The starting design is a nanobody of 121 residues, modelled against the ribonuclease VapC from Actinomycetes. Every structure and binding effect described here is computed rather than measured.

Target sequence: MPGSLIYLDSSVALRTLLDVPERERLRAWIDRTPHVLSSRLLRTEVIRVLRREGRSPAEAAPLLDRVGLLEIGQETFTVAESIERHVRTLGALHLASALLIGEPVTVATHDTAMAEVARHLGLAVIDPVVGDT

Starting nanobody: EVQLVESGGGVVQPGGSLRLSCAASGFTISTYAMSWVRQAPGKGPEWVSAIIGRIDRAYYADSVKGRFTISRDNSKNTLYLQMNSLRPEDTALYYCAKDLVLINGKWLGISSQGTLVTVSS

Structure prediction before any mutation:
């Protein structure tokens, strides 16, 4: 549905799972947010972090069941490769996915480099970790 | 009612050119991501090109870069694909799409029904 789409990256998503002070607030925020999207990459990123922390991948399910995961296709790679500002590869793929949604979307990230590039690309940005909700 | 109607397909010799059109109704194409997708006989869909209206940028699959140009005419609410230097492997059903992304296994956008392009000597 148009008008309230949030594109979530791993910097926010992981804080709903790890032992950080903002965890419960961010979980509640996601639960109240009608349409939360991300890339299929998010699942991989989250699972890899959980394994590194010695935790079961199954712990990601409450988060991932709330997030619509966009598939990655040739168009995603093409758009990501065209991003001129420097950003890490996974960040570029996330931004490309957000651009390809086509409807108004706000990128929710705690990564300042990603936020800067997102704004340069004309995407609205919030940081729910610091209370931008 | 959101609707996409394409035209301009046909039979052309290798090296030839065609221009496809996709007229949109029910929404304004200038602010959306619009795509061309093709499907060759017996194959799955292949993304060809997109224009992302919010940033006014066009993107192309490697297989068509330098030969195909996506564009739009906002006054006619119409998307175009100019196809030059056509090759037999460009033979496919071509269709245009709005927001052609998958979320949780479901297509979020809409597409046209398609127009056949045949490149054959």
């Amino acid at each position: 549905m148009p008008g309230s789409l949030i594109y979530l990256d791993s910097s926010v998503a992981l804080r709903t799972l790890l032992d950080v002070p903002e965890r419960e607030r961010l979980r509640a925020w996601i639960d109240r947010t009608p349409h939360v999207l991300s890339s299929r990459l998010l699942r991989t990123e989250v699972i890899r972090v959980l394994r590194r922390e010695g935790r079961s991948p199954a712990e990601a399910a409450p988060l991932l069941d709330r997030v619509g995961l966009l598939e990655i296709g040739q168009e995603t790679f093409t758009v990501a490769e065209s991003i001129e500002r420097h950003v890490r590869t996974l960040g570029a793929l996330h931004l490309a996915s957000a651009l390809l949604i086509g409807e108004p979307v706000t990128v929710a990230t705690h990564d300042t480099a990603m936020a800067e590039v997102a704004r340069h690309l004309g995407l609205a940005v919030i940081d729910p970790v610091v209370g931008d909700t | 009612e959101v609707q996409l109607v394409e035209s301009g397909g046909g039979v052309v010799q290798p090296g030839g050119s065609l221009r496809l059109s996709c007229a949109a109704s029910g929404f304004t194409i200038s602010t959306y991501a619009m795509s061309w997708v093709r499907q060759a006989p017996g194959k799955g869909p292949e993304w060809v090109s997109a224009i992302i209206g919010r940033i006014d940028r066009a993107y192309y699959a490697d297989s068509v870069k330098g030969r195909f140009t996506i564009s739009r005419d906002n006054s006619k609410n119409t998307l175009y694909l100019q196809m030059n230097s056509l090759r037999p492997e460009d033979t496919a059903l071509y269709y245009c799409a709005k927001d052609l992304v998958l979320i949780n296994g479901k297509w979020l956008g809409i597409s046209s029904q398609g127009t056949l392009v045949t490149v054959s000597s």

Numbering runs sequentially along each chain and follows no antibody scheme. Residues belong to the binder unless marked as the target's.

W47 and Y59 lie along a target helix, together covering target E75, T78, V79 and S82. I52 rests on target L99 and L100, with I55 also against target L99. Y32, K98 and D99 gather around target E103, where K98 forms a salt bridge. V101, L102 and I103 meet the surface around target L70 and E71.

Round 1 evaluates L102I. This binder is predicted to bind more strongly than the start and becomes the reference, the design on which further substitutions are made and judged. Both isomers touch target E71 and share a backbone hydrogen bond with it. L100 gains a contact with target E75, so the benefit may come from how the loop settles.

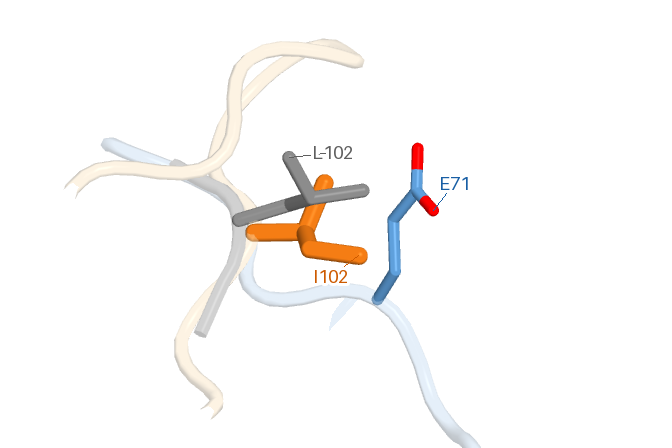
L102I beside target E71, with the old side chain in gray, the new one in orange and target residues in blue. Only one of the repeated predictions is pictured each time, with dashes for its possible hydrogen bonds; the description keeps to bonds found in a majority of the models.

For Y32F, Y59F and G105A in round 2, predicted affinity is reduced. Both rings keep their partners without their hydroxyls, and F32 also reaches target P104. A105 loses the backbone hydrogen bond that glycine makes to target E71, a plausible cost, though not an isolated one.

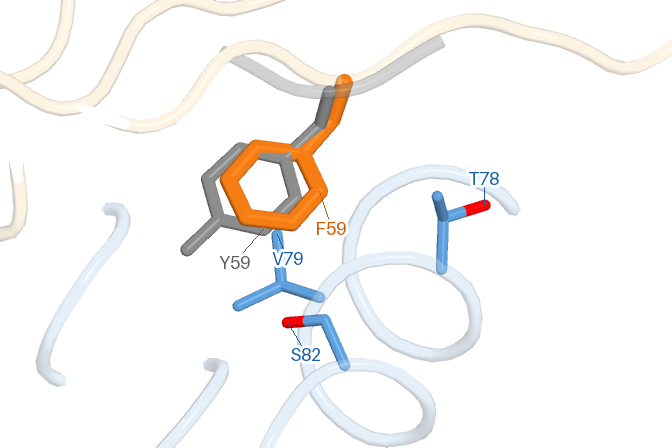
Y59F beside target T78, V79 and S82.

Round 3 examines Y32S, Y59F and K98F, and the result is a predicted gain in binding, so all three are kept. The nanobody shifts: F98 lies against target G102 and E103, the small S32 only grazes target G102, and F59 leaves target T78. A33, R54 and D99 now hydrogen-bond to the backbone of target G102, which may outweigh the packing lost by L100 and V101.

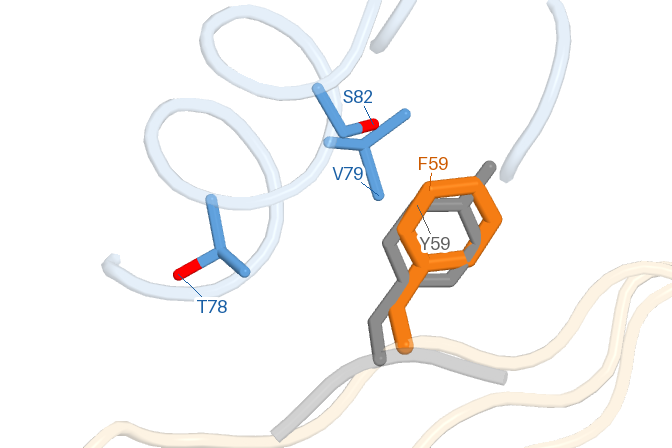
Y59F with target helix residues T78, V79 and S82.

In round 4, D99T and V101Q leave the nanobody a stronger predicted binder and the new reference. The old aspartate bonds to target G102 through its backbone but sits near the negative target E75. Neutral threonine gives up the bond and removes the repulsion. Q101 finds no steady partner, so charge relief is the likelier explanation.

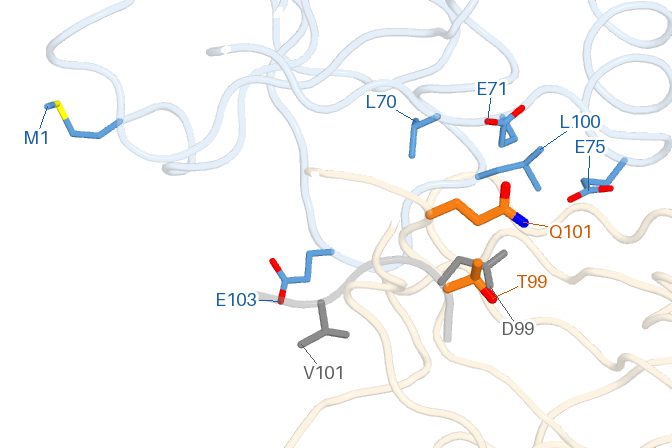
D99T and V101Q amid target L70, E71, E75, L100 and E103.

Round 5 evaluates A58T with F98K, and this binder is expected to bind more weakly than the reference. Position 58 has no lasting contact either way. K98 keeps the ring's partners and adds a salt bridge to target E103, a reminder that an extra charge pair does not guarantee a gain.

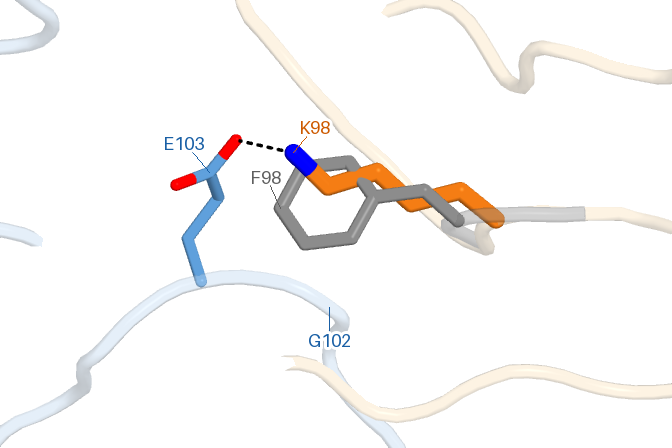
F98K beside target G102 and E103.

Predicted affinity for I52V, R54M and L100N in round 6 is severely compromised. The shorter V52 keeps target L99 but loses target V79 and L100. Methionine cannot replace the hydrogen bonds from R54 to the backbone of target L99, I101, G102 and E103. N100 trades target L5 and I101 for target L70. Any of these losses could matter.

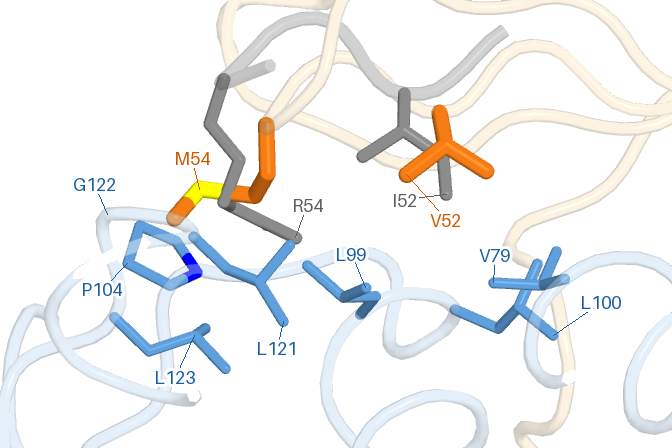
R54M and I52V near target V79, L99, L100 and L123.

Round 7 examines F98K alone, and the result is a loss of predicted binding. The salt bridge to target E103 forms again. In this setting it perhaps fails to repay the cost of stripping water from the charges and giving up a broad aromatic surface.

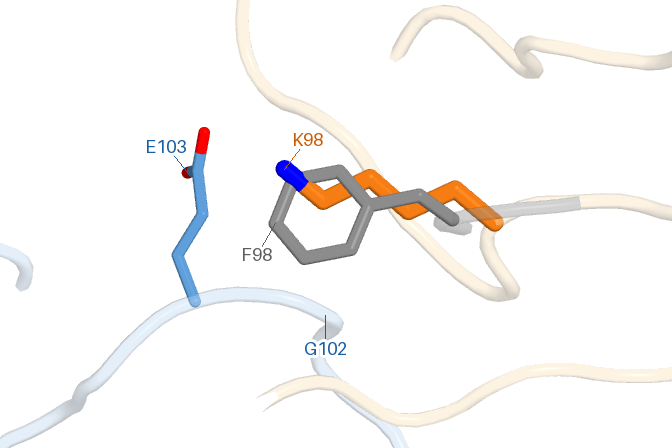
F98K at target loop residues G102 and E103.

In round 8, G53A, F98K and I102L leave the nanobody a stronger binder in the model, and all three carry forward. K98 pairs with target E103, while positions 53 and 102 have no steady contact before or after. R54 exchanges its bond to the backbone of target E103 for one to target G122 and leans on target L123, and T99 meets target I101. Since F98K alone is unfavorable, its companions probably help indirectly through this rearrangement.

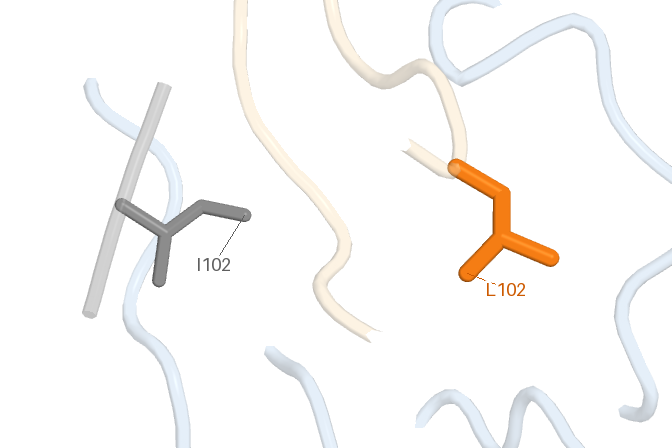
I102L, with the old binder laid onto the new pose and no target residue near enough to draw.

Round 9 evaluates I52F, R57S and G105E. This binder is predicted to bind far more weakly than the reference. It cannot be placed reliably on the target, so there are no new contacts to interpret. The old R57 and G105 only brush the surface, whereas I52 nestles against target V79, L99 and L100, making a poorly fitting ring one suspect.

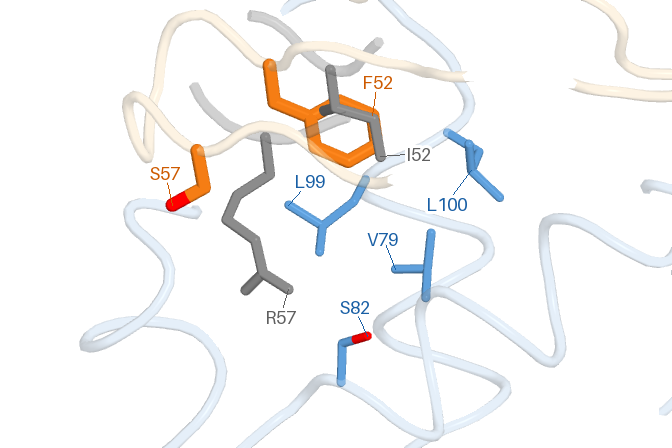
I52F and R57S with target V79, S82, L99 and L100.

For L102I and W107Y in round 10, computed affinity falls. I102 only skims target L69 and L70, a different setting from round 1. W107 spans target L5, H35 and E103, and tyrosine holds none of them, which suggests that the larger indole ring is useful here.

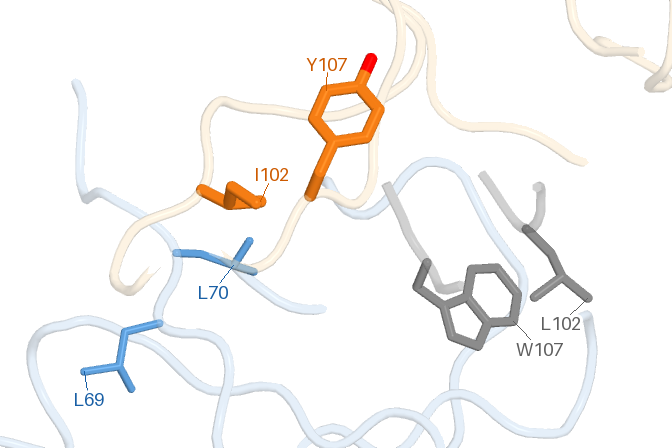
W107Y and L102I with target L69 and L70, the old binder laid onto the new pose.

Round 11 examines R57M, F59W and L100W, and the result is a large predicted loss. M57 has no steady partner. W59 stays on the helix and hydrogen-bonds to target S82, but W100 abandons target L37 and I101 for target L70 and E71. The pose shifts, separating I52 from target V79 and R54 from target G122 and L123. The added bulk may be more than this interface can accommodate.

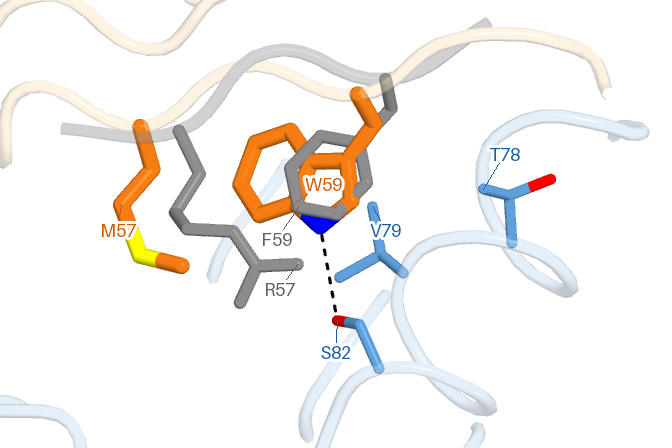
F59W and R57M beside target T78, V79 and S82.

In round 12, I52F and G105D leave the nanobody a much weaker predicted binder, again without a dependable pose. As in round 9, a ring replaces the isoleucine on the hydrophobic patch and an acid replaces the glycine near target H35, so the two effects cannot be separated.

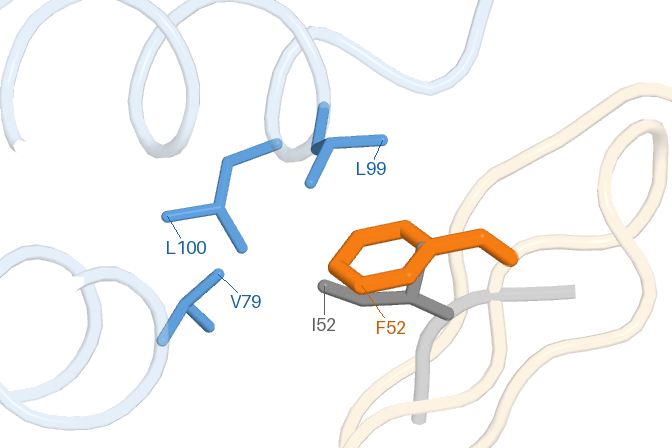
I52F with target V79, L99 and L100.

Round 13 evaluates A58T alone. This binder is expected to bind about as strongly as the reference, which stays unchanged. Neither alanine nor threonine engages the target, consistent with a tolerant position and with F98K accounting for the loss in round 5.

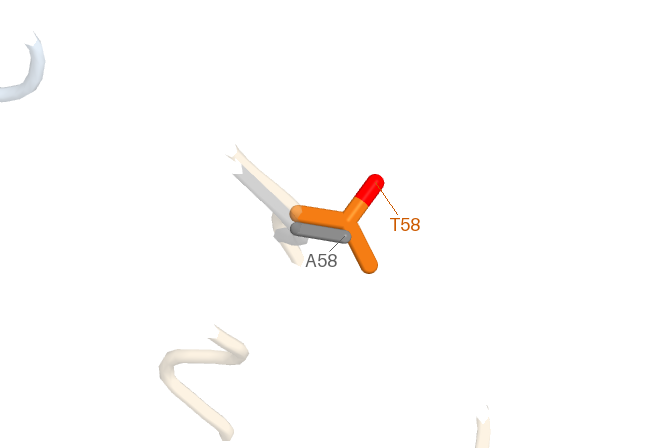
A58T, with no target residue close enough to draw.

Predicted affinity for A33T, I52L and F59R in round 14 drops sharply, and no trustworthy pose emerges. In the reference, A33 touches target L100, I52 covers the same hydrophobic patch, and F59 lies on target T78, V79 and S82. Changing size, branching and charge together plausibly spoils this largely nonpolar fit.

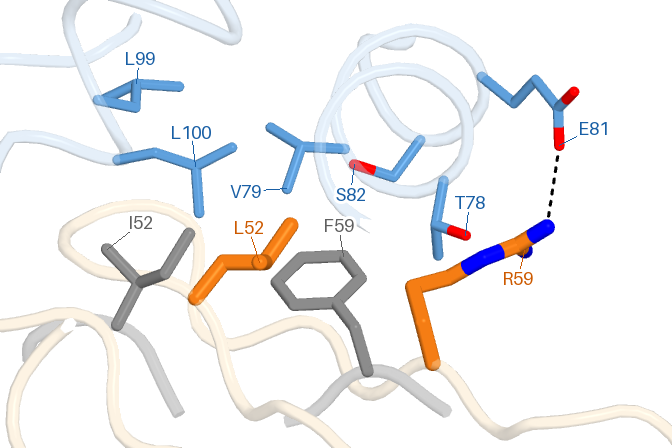
F59R and I52L with target T78, V79, S82, L99 and L100.

Round 15 examines L100G and Q101V, and the result is a heavy loss of modelled binding. Glycine removes the side chain that rests on target L37 and I101, leaving only a glancing contact with target E103. Position 101 makes little contact in either form, so the missing leucine, perhaps with added loop flexibility, is the probable cause.

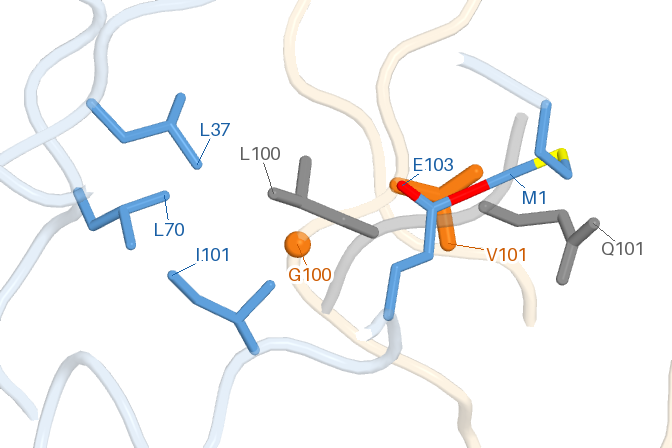
L100G and Q101V near target L37, L70, I101 and E103.

In round 16, T99D leaves the nanobody a far weaker binder by prediction. Threonine hydrogen-bonds to the backbone of target L100 and touches target I101, whereas aspartate brings a negative charge close to target E103. The pose shifts, and binder L100 loses target L37 and I101. This single substitution supports the reading of round 4: an acid here suits the acidic surroundings poorly.

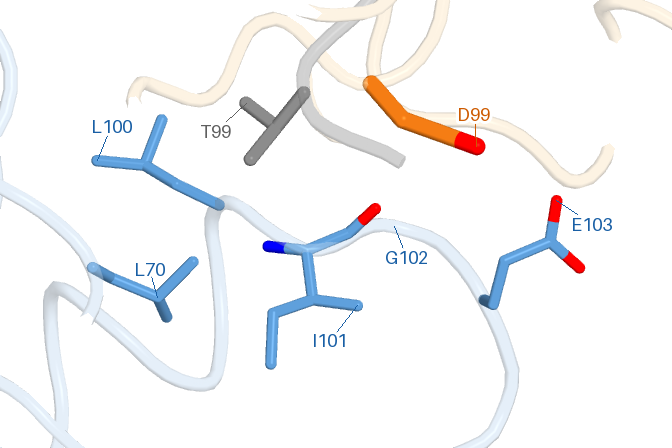
T99D among target L70, L100, I101, G102 and E103.

Round 17 evaluates R54E, R57L and W107A, and this binder is predicted to bind far more weakly than the reference. None of the new residues holds a steady contact. The grip of R54 on target L99, G122 and L123 disappears, as does that of W107 on target L5, H35 and E103. The nanobody shifts, and fresh contacts with target L70, E71 and L121 apparently do not compensate.

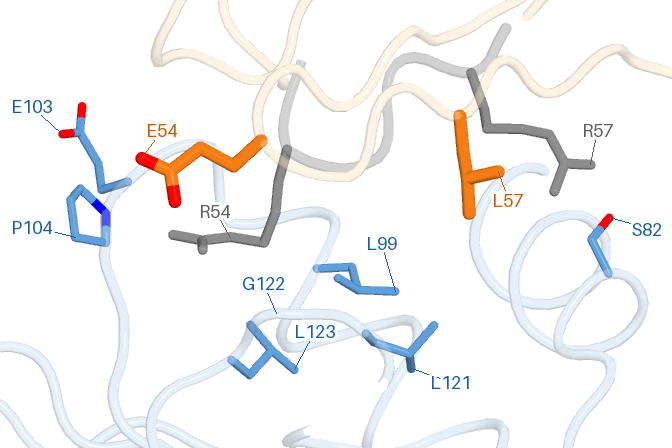
R54E and R57L with target S82, L99, E103, G122 and L123.

The best design overall comes from round 8 and is predicted to bind far better than the start, with a confidently modelled interface. It carries Y32S, G53A, Y59F, D99T and V101Q, while K98 and L102 have returned to their starting identities.

Final nanobody: EVQLVESGGGVVQPGGSLRLSCAASGFTISTSAMSWVRQAPGKGPEWVSAIIARIDRAFYADSVKGRFTISRDNSKNTLYLQMNSLRPEDTALYYCAKTLQLINGKWLGISSQGTLVTVSS

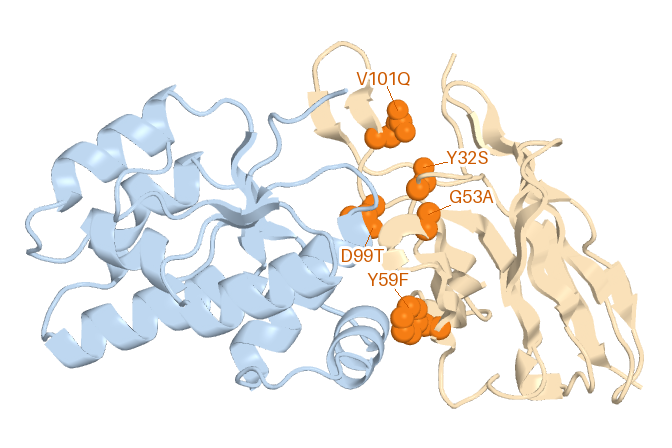
The whole final complex, with the target in pale blue, the binder in pale orange and side chains that differ from the start as orange spheres.

Against this target, the predictions favor well-fitted hydrophobic side chains supported by hydrogen bonds to the target's backbone. Aromatic W47 and F59 cover the helix from target Q74 to S82. A33, I52 and I55 supply aliphatic surface around target V79, L99 and L100. Binder L100 fits against target L37 and I101, and the broad W107 spans target L5, H35 and E103. Position 54 favors arginine, a long donor that reaches the backbone of target G122, and position 99 favors neutral threonine. K98 pairs with target E103, but comes out ahead of phenylalanine only in company with A53 and L102.

The clearest thing to avoid is aspartate at 99. The predictions also disfavor every variant that replaces I52, R54, L100 or W107, or changes G105, although those substitutions always come with others and their individual costs remain inferences.